Recognition of a DUF4365 domain by a helical minibinder

How can a few helices grip a surface made largely of polar loops? The site on this DUF4365 domain-containing protein from Rhizobium leguminosarum mixes lysines, arginines and serines with prolines and a tryptophan, and a binder must compensate for the water it strips from each polar group. All structures and binding outcomes described here are computed, and none is measured.

Target sequence: MDVKSSQGTGNAALHYAAWQLSRKGWNVMLTARNSKGSDLFCSNDAETIMFGVQSKGLTKRDPVGLGTNLHNLRSDWWIITIKAKTDAPICYIMTLNEVKELCHHSDPTKSRNGVSSIWLQPAGYDQPQFKEAWHRFETLK

Starting binder sequence: MELDESERRYLRRLKEAVSDAMSKVSRLYDKSKSKDDEKFFQLFDFATDMRELTDKALDGEISLDEFYRDFEEILSAIRSAEAELGVEVLEFEQ

Structure prediction before any mutation:
């Protein structure tokens, strides 16, 4: 059995996060795939709170790939969804600053490819303050 | 030239094994409670190198010959890092 593509897992996670935000009372708009901006854009009914979300989906409790340059990361809010293709996904709600503070950079001088890769380990994201912390969006100004 | 079905299956098996290894290293790091962080990240980084090499071959960015030029060195680095930690995370028969 082939391992399902990362696109399928990403799609499942994105729609699950959108569903969760919608049922919790947010107006949710999905943005175009592969844009440099947010995957989701959310607002309350009064439009006094608005925020963008970066969505990352994983089939298991695995490291999150962040690419090679932190300056390419967008959206002030991140939702990391593990077990995305099951009936019981788990979401971790983090700010971009928290993602940057908790990630790990590979040493490019020791890499055969000579390129730094950046990863957010489960030990970084799987913390009580992030787990299912949907209430964090209510603290927005 | 292009990868045949057998070669593609081999590389997919390797990619799956390396992805599993990355997961295993992450679990071991989590259990270590910050002991030997450098060694766990070194092993993780070598595993990411192998995954990237494998992806380049699957995507056609490098030939299978080019893949094998780096494969043995990266595999050796993984095995050495595993031995230093007393673990075996990459379960793959060549």
């Amino acid at each position: 059995m082939d391992v399902k593509s990362s696109q399928g897992t990403g799609n499942a996670a994105l729609h699950y996060a959108a569903w969760q935000l919608s049922r919790k009372g947010w107006n949710v708009m999905l943005t175009a795939r592969n844009s440099k901006g947010s995957d989701l854009f959310c607002s309350n009914d009064a439009e006094t709170i608005m925020f963008g979300v970066q969505s990352k989906g994983l089939t298991k409790r695995d490291p999150v790939g962040l690419g090679t340059n932190l300056h390419n990361l967008r959206s002030d809010w991140w939702i990391i969804t593990i077990k995305a293709k099951t009936d019981a996904p788990i979401c971790y709600i983090m700010t971009l600053n928290e993602v940057k503070e908790l990630c790990h950079h590979s040493d490019p001088t020791k890499s055969r490819n000579g390129v730094s890769s950046i990863w957010l380990q489960p030990a970084g994201y799987d913390q009580p303050q992030f787990k299912e912390a949907w209430h964090r969006f209510e603290t927005l100004k | 030239m292009e990868l045949d079905e057998s070669e593609r299956r081999y590389l997919r098996r390797l990619k799956e094994a390396v992805s599993d290894a990355m997961s295993k290293v992450s679990r071991l790091y989590d259990k270590s409670k910050s002991k030997d962080d450098e060694k766990f990240f070194q092993l993780f980084d070598f595993a990411t190198d192998m995954r990237e090499l494998t992806d380049k071959a699957l995507d056609g960015e490098i030939s299978l010959d080019e893949f094998y030029r780096d494969f043995e060195e990266i595999l050796s680095a993984i095995r050495s890092a595993e031995a230093e930690l007393g673990v075996e995370v990459l379960e793959f028969e060549q």

The binder has 94 residues. Its first helix lies along target Lys60 to Pro63, its second crosses Trp119 and the loop from His104 to Asn113, and its third meets Arg112. Each trial mutates the working design, the best one found so far.

1. D20Q/S26H/D45A/D49T replaces four polar binder residues. Asp20 pairs with target Lys60, Ser26 meets Pro63, Gln121 and Pro122, Asp45 touches Ser106, and Asp49 hydrogen-bonds to Ser111 and the Arg112 backbone. Predicted affinity falls sharply, and no reliable pose emerges. Removing three carboxylates opposite a basic surface is a plausible cause.

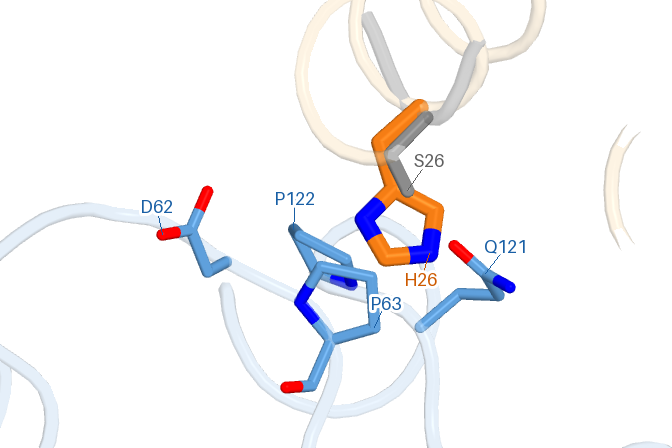
S26H laid onto the earlier pose near target Asp62, Pro63, Gln121 and Pro122, with the old side chain gray, the new one orange and target residues blue. The close-ups each come from a single predicted structure, whose polar contacts are dashed; a bond that most other predictions lack is treated as absent in the text.

2. T48I/D49S alters neighbors on helix 2, where Thr48 rests on target Trp119 and Asp49 bonds to target Ser111 and Arg112. The pair is predicted to be very damaging. The binder cannot be placed with confidence, perhaps because isoleucine crowds the indole or serine falls short of the loop.

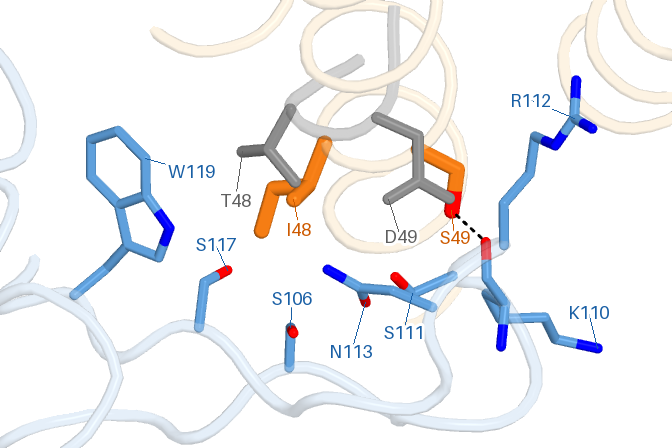
T48I/D49S with target Ser111, Arg112 and Trp119.

3. E38Q/F44Q changes binder Glu38, which has no steady partner, and Phe44, which lies against target Pro63, Trp119 and Gln121. The variant is a far poorer predicted binder, with an uncertain pose. Glutamine probably cannot replace the broad nonpolar face of the phenyl ring.

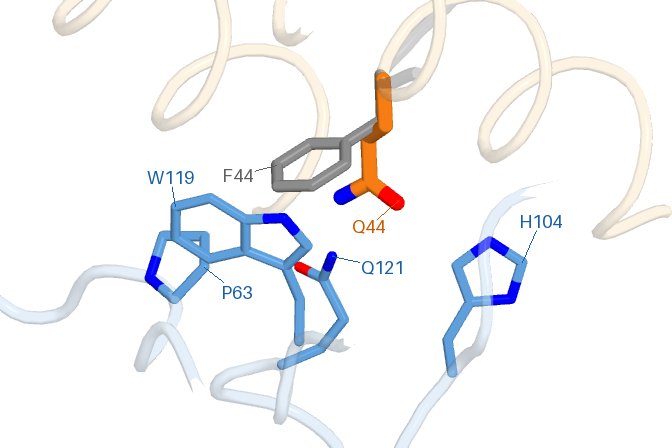
F44Q laid onto the earlier pose among target Pro63, His104, Trp119 and Gln121.

4. D20E/S26N/E52R/E73K affects the binder's salt bridges to target Lys60 and Arg112, Ser26's contacts around target Gln121, and Glu52's hydrogen bond to target Asn113. Predicted affinity decreases greatly. No dependable pose remains, and the two new cations may be repelled by the Arg112 loop.

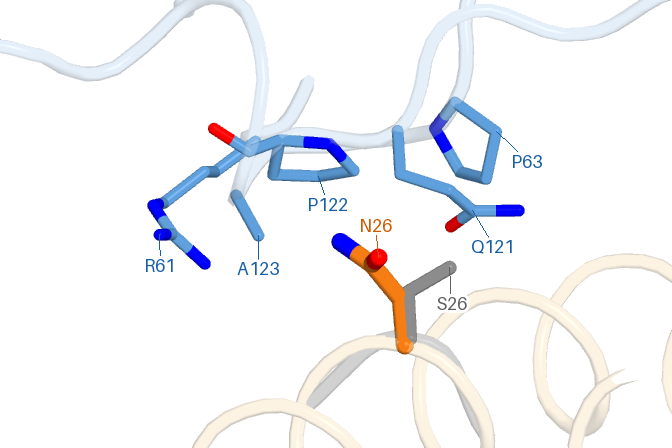
S26N laid onto the earlier pose near target Pro63, Gln121 and Pro122.

5. S19Y/D30E/T48A/R51H changes binder Ser19 and Arg51, which lack steady contacts, along with Asp30, paired with target Arg61, and Thr48, on target Trp119. Predicted affinity rises sharply, and this becomes the working design. Tyr19 covers target Asp62 and Pro63 and hydrogen-bonds to the Pro63 backbone. Glu30 keeps the salt bridge and reaches target Ala123, while Ala48 and His51 both touch Trp119. Binder Ser26 and Tyr29 lose contacts, but Phe44 and Asp45 gain some. The added rings and a smaller residue at 48 probably allow a closer fit, though their shares cannot be separated.

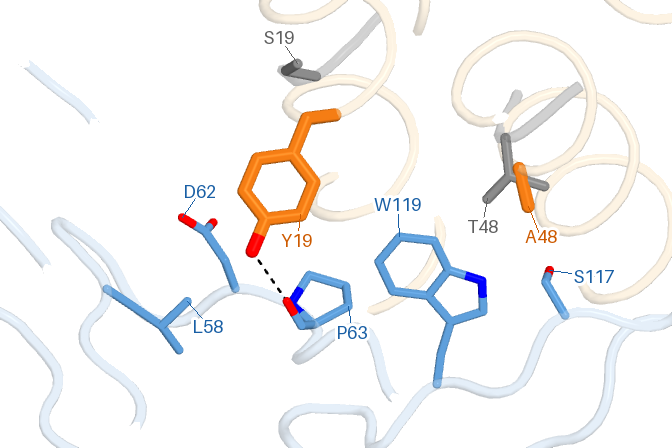
S19Y/T48A with target Asp62, Pro63 and Trp119.

6. R12L/D20N/R27V/D49E replaces two binder arginines that graze target Val3 and Arg61, and the aspartates that meet target Lys60 and Ser111. The variant is inferior by the score. Leu12 and Val27 make no steady contact, Asn20 hydrogen-bonds to Lys60, and Glu49 reaches the backbone of target Arg112 and Asn113. These bonds may not repay the lost salt bridge at position 20.

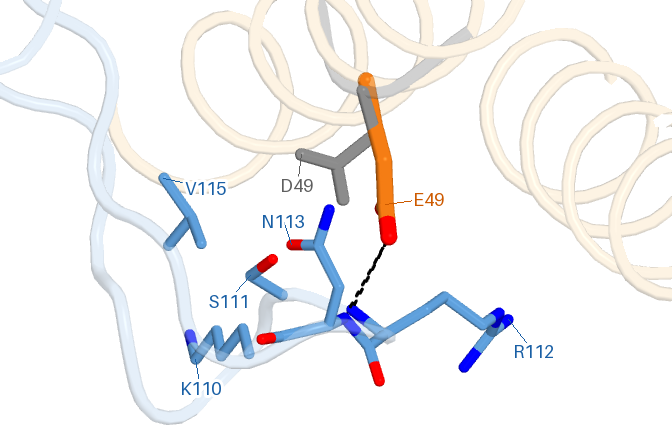
D49E with target Ser111, Arg112 and Asn113.

7. E16I/D45F/A48R/D49E mutates the binder's unengaged Glu16 and three contact residues: Asp45 at target His104, Ser106 and Asp107, Ala48 at Trp119, and Asp49 at Ser111. Predicted affinity falls steeply, leaving no convincing pose. Phenylalanine cannot make the aspartate's hydrogen bonds, and arginine is probably too large beside the indole.

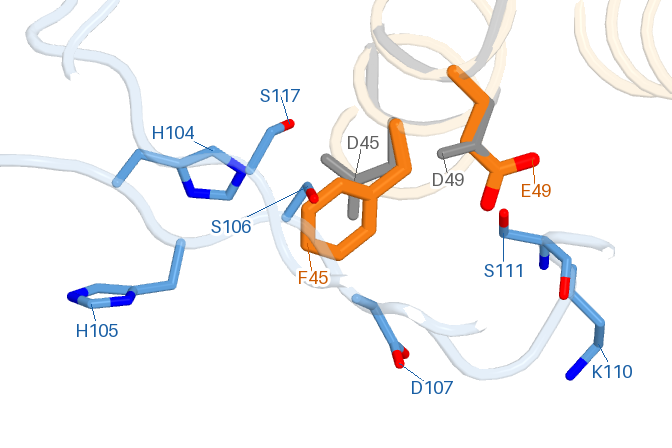
D45F/D49E laid onto the earlier pose near target His104, Ser106, Asp107 and Ser111.

8. A48E/D49I changes the binder's alanine on target Trp119 and its aspartate on Ser111. This is predicted to be severely damaging. Glu48 still touches Trp119 and bonds to target Ser117, and Ile49 meets target Lys110, but binder His51 leaves the indole. A carboxylate held against this ring may cost more in hydration than its hydrogen bond returns.

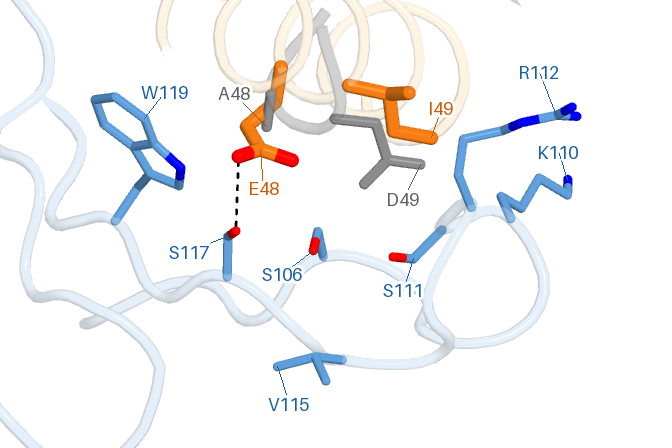
A48E/D49I with target Lys110, Ser111, Ser117 and Trp119.

9. Y19G/D45E replaces the binder's tyrosine on target Asp62 and Pro63 and lengthens the acid bonded to target His104 and Asp107. The result is a much poorer predicted binder. The pose shifts: Gly19 has no steady partner, Glu45 bonds to target Ser117 instead, and binder Phe44 and His51 lose contacts. One or both replaced side chains likely help hold the helices in register.

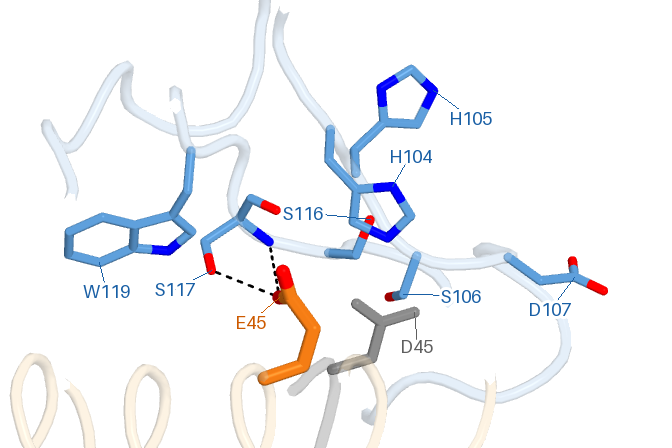
D45E with target His104, Ser106, Asp107 and Ser117.

10. M22I/F41Q alters binder Met22, against target Trp119, and Phe41, against target His104. Predicted affinity decreases steeply. Ile22 nevertheless touches both Trp119 and target Pro63, and Gln41 hydrogen-bonds to His104. The cost may lie elsewhere, since binder Tyr19 stops packing against Pro63, Asp20 loses its salt bridge to target Lys60, and binder Arg27 approaches that like-charged lysine.

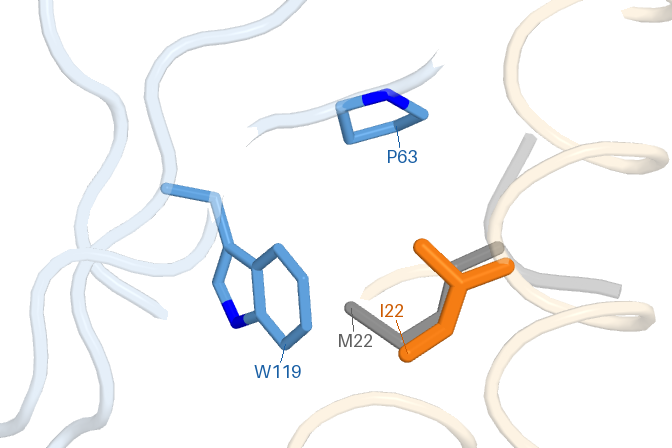
M22I with target Pro63 and Trp119.

11. F41K/F44M exchanges two binder rings for flexible chains. Both touch target His104, and Phe44 also meets target Pro63, Trp119 and Gln121. The variant is far inferior by the score, and its placement is unreliable. Methionine is nonpolar too, so ring shape may matter, although the lysine could equally be responsible.

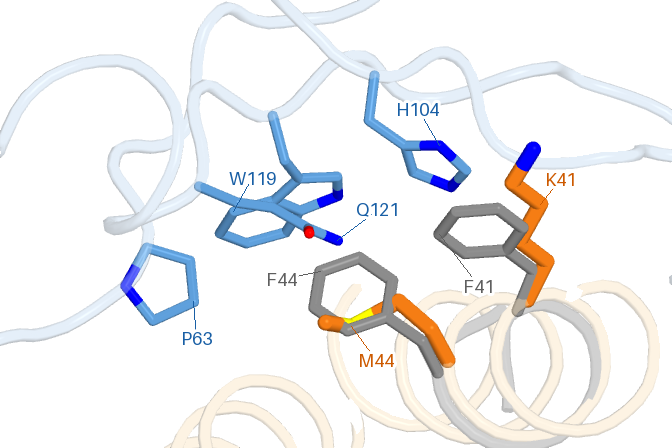
F41K/F44M laid onto the earlier pose among target Pro63, His104, Trp119 and Gln121.

12. Y19K/F44V replaces the two binder aromatics that share target Pro63. Predicted affinity falls a long way, with no trustworthy pose. Valine is probably too short to span the patch around Trp119, and lysine offers the proline no flat face.

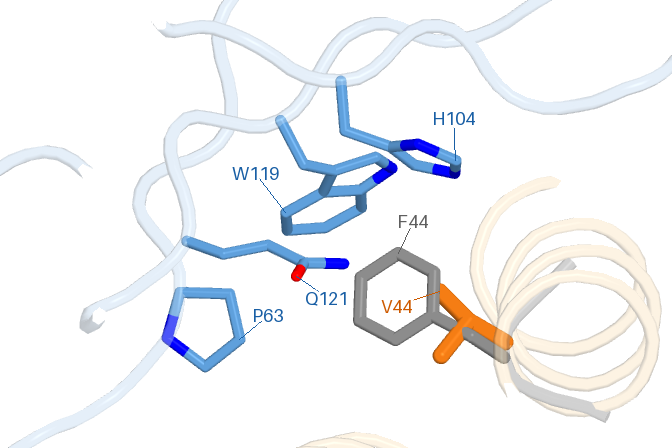
F44V laid onto the earlier pose among target Pro63, His104, Trp119 and Gln121.

13. F44T/D45Q changes the binder's phenyl ring on that same patch and the adjacent acid bonded to target His104 and Asp107. The mutations are predicted to be highly damaging, and the pose is again uncertain. Every replacement of Phe44 so far shares this result, which suggests an anchoring role, though none is tested alone.

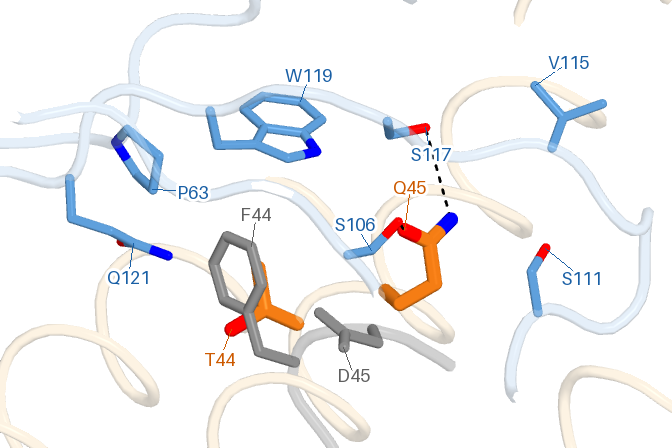
F44T/D45Q with target Pro63, Ser106, Trp119 and Gln121.

14. Q42E/D70F mutates binder Gln42, which lacks a steady contact, and Asp70, which forms a salt bridge from helix 3 to target Arg112. Predicted affinity increases, and both mutations enter the working design. Glu42 pairs with target Lys110, while Phe70 lies against Arg112. That arginine also gains a salt bridge from binder Asp49 and contact with Leu53. An aromatic face suits a guanidinium group, and the old ion pair may be dispensable because another acid takes over.

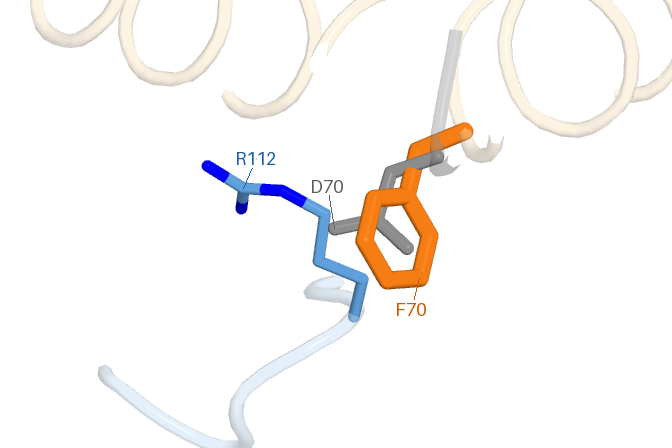
D70F with target Arg112.

15. R12K/Y19F/M22Q/E42R changes the binder residues that touch, respectively, target Asp2, the Asp62 and Pro63 pair, Trp119 and Lys110. Predicted affinity decreases sharply, and no pose is well supported. Plausible causes include losing the tyrosine's hydrogen bond, placing an amide against the indole, and confronting Lys110 with a positive charge.

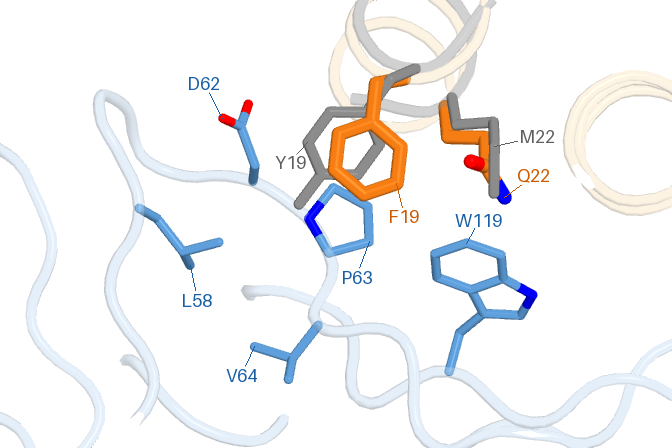
Y19F/M22Q laid onto the earlier pose near target Asp62, Pro63 and Trp119.

16. S34G/E52L alters binder Ser34, a loop residue without steady target contact, and Glu52, which now only brushes target Arg112 and Ser117. The pair is predicted to be advantageous and is kept. Gly34 stays unengaged, so contacts do not explain any part it plays. Binder Leu52 and Leu53 settle against target Asn113, and Asp49 hydrogen-bonds to it while giving up its salt bridge to Arg112. Some packing on target Lys110 is also lost. The leucines may shelter the new hydrogen bonds from water.

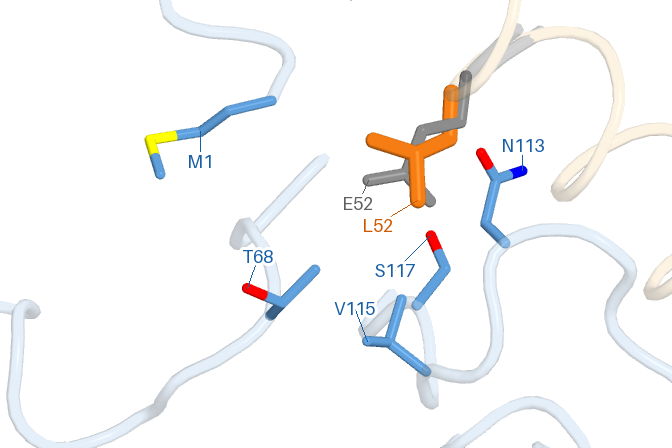
E52L with target Asn113, Val115 and Ser117.

The design from trial 16 is the best overall. It carries S19Y/D30E/S34G/Q42E/T48A/R51H/E52L/D70F and is a far better predicted binder than the start, with a confidently modelled interface.

Final binder sequence: MELDESERRYLRRLKEAVYDAMSKVSRLYEKSKGKDDEKFFELFDFAADMHLLTDKALDGEISLDEFYRFFEEILSAIRSAEAELGVEVLEFEQ

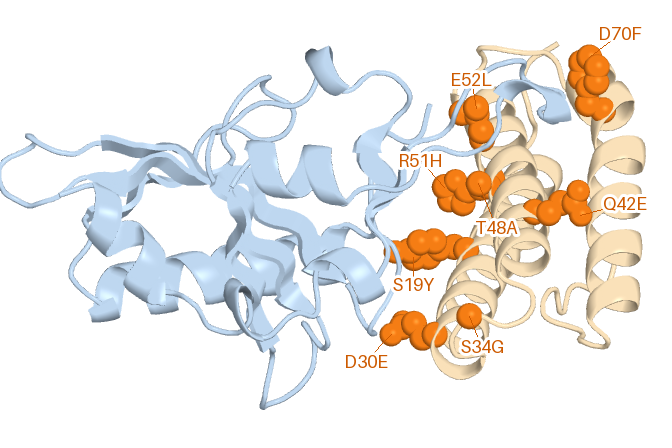
The final complex, with the target pale blue, the binder pale orange and side chains that differ from the start as orange spheres.

Because mutations always come in groups here, preferences at single positions are inferences. The predictions favor a largely aromatic cluster over target Pro63, His104 and Trp119. The binder supplies Phe44 at its center, Phe41, Met22 and His51 around it, a small residue at 48, and Tyr19, which both packs and bonds to the target backbone.

Around this cluster they favor binder acids at 20, 30, 42 and 73, facing target Lys60, Arg61, Lys110 and Arg112, and short aspartates at 45 and 49 to hydrogen-bond with the long loop. That loop also accepts nonpolar cover, with binder Phe70 on Arg112 and Leu52 on Asn113. The predictions disfavor variants that remove the rings at 19, 41 or 44, enlarge residue 48, replace Asp45 or Asp49 even with glutamate, or bring positive charge toward target Lys110 and Arg112.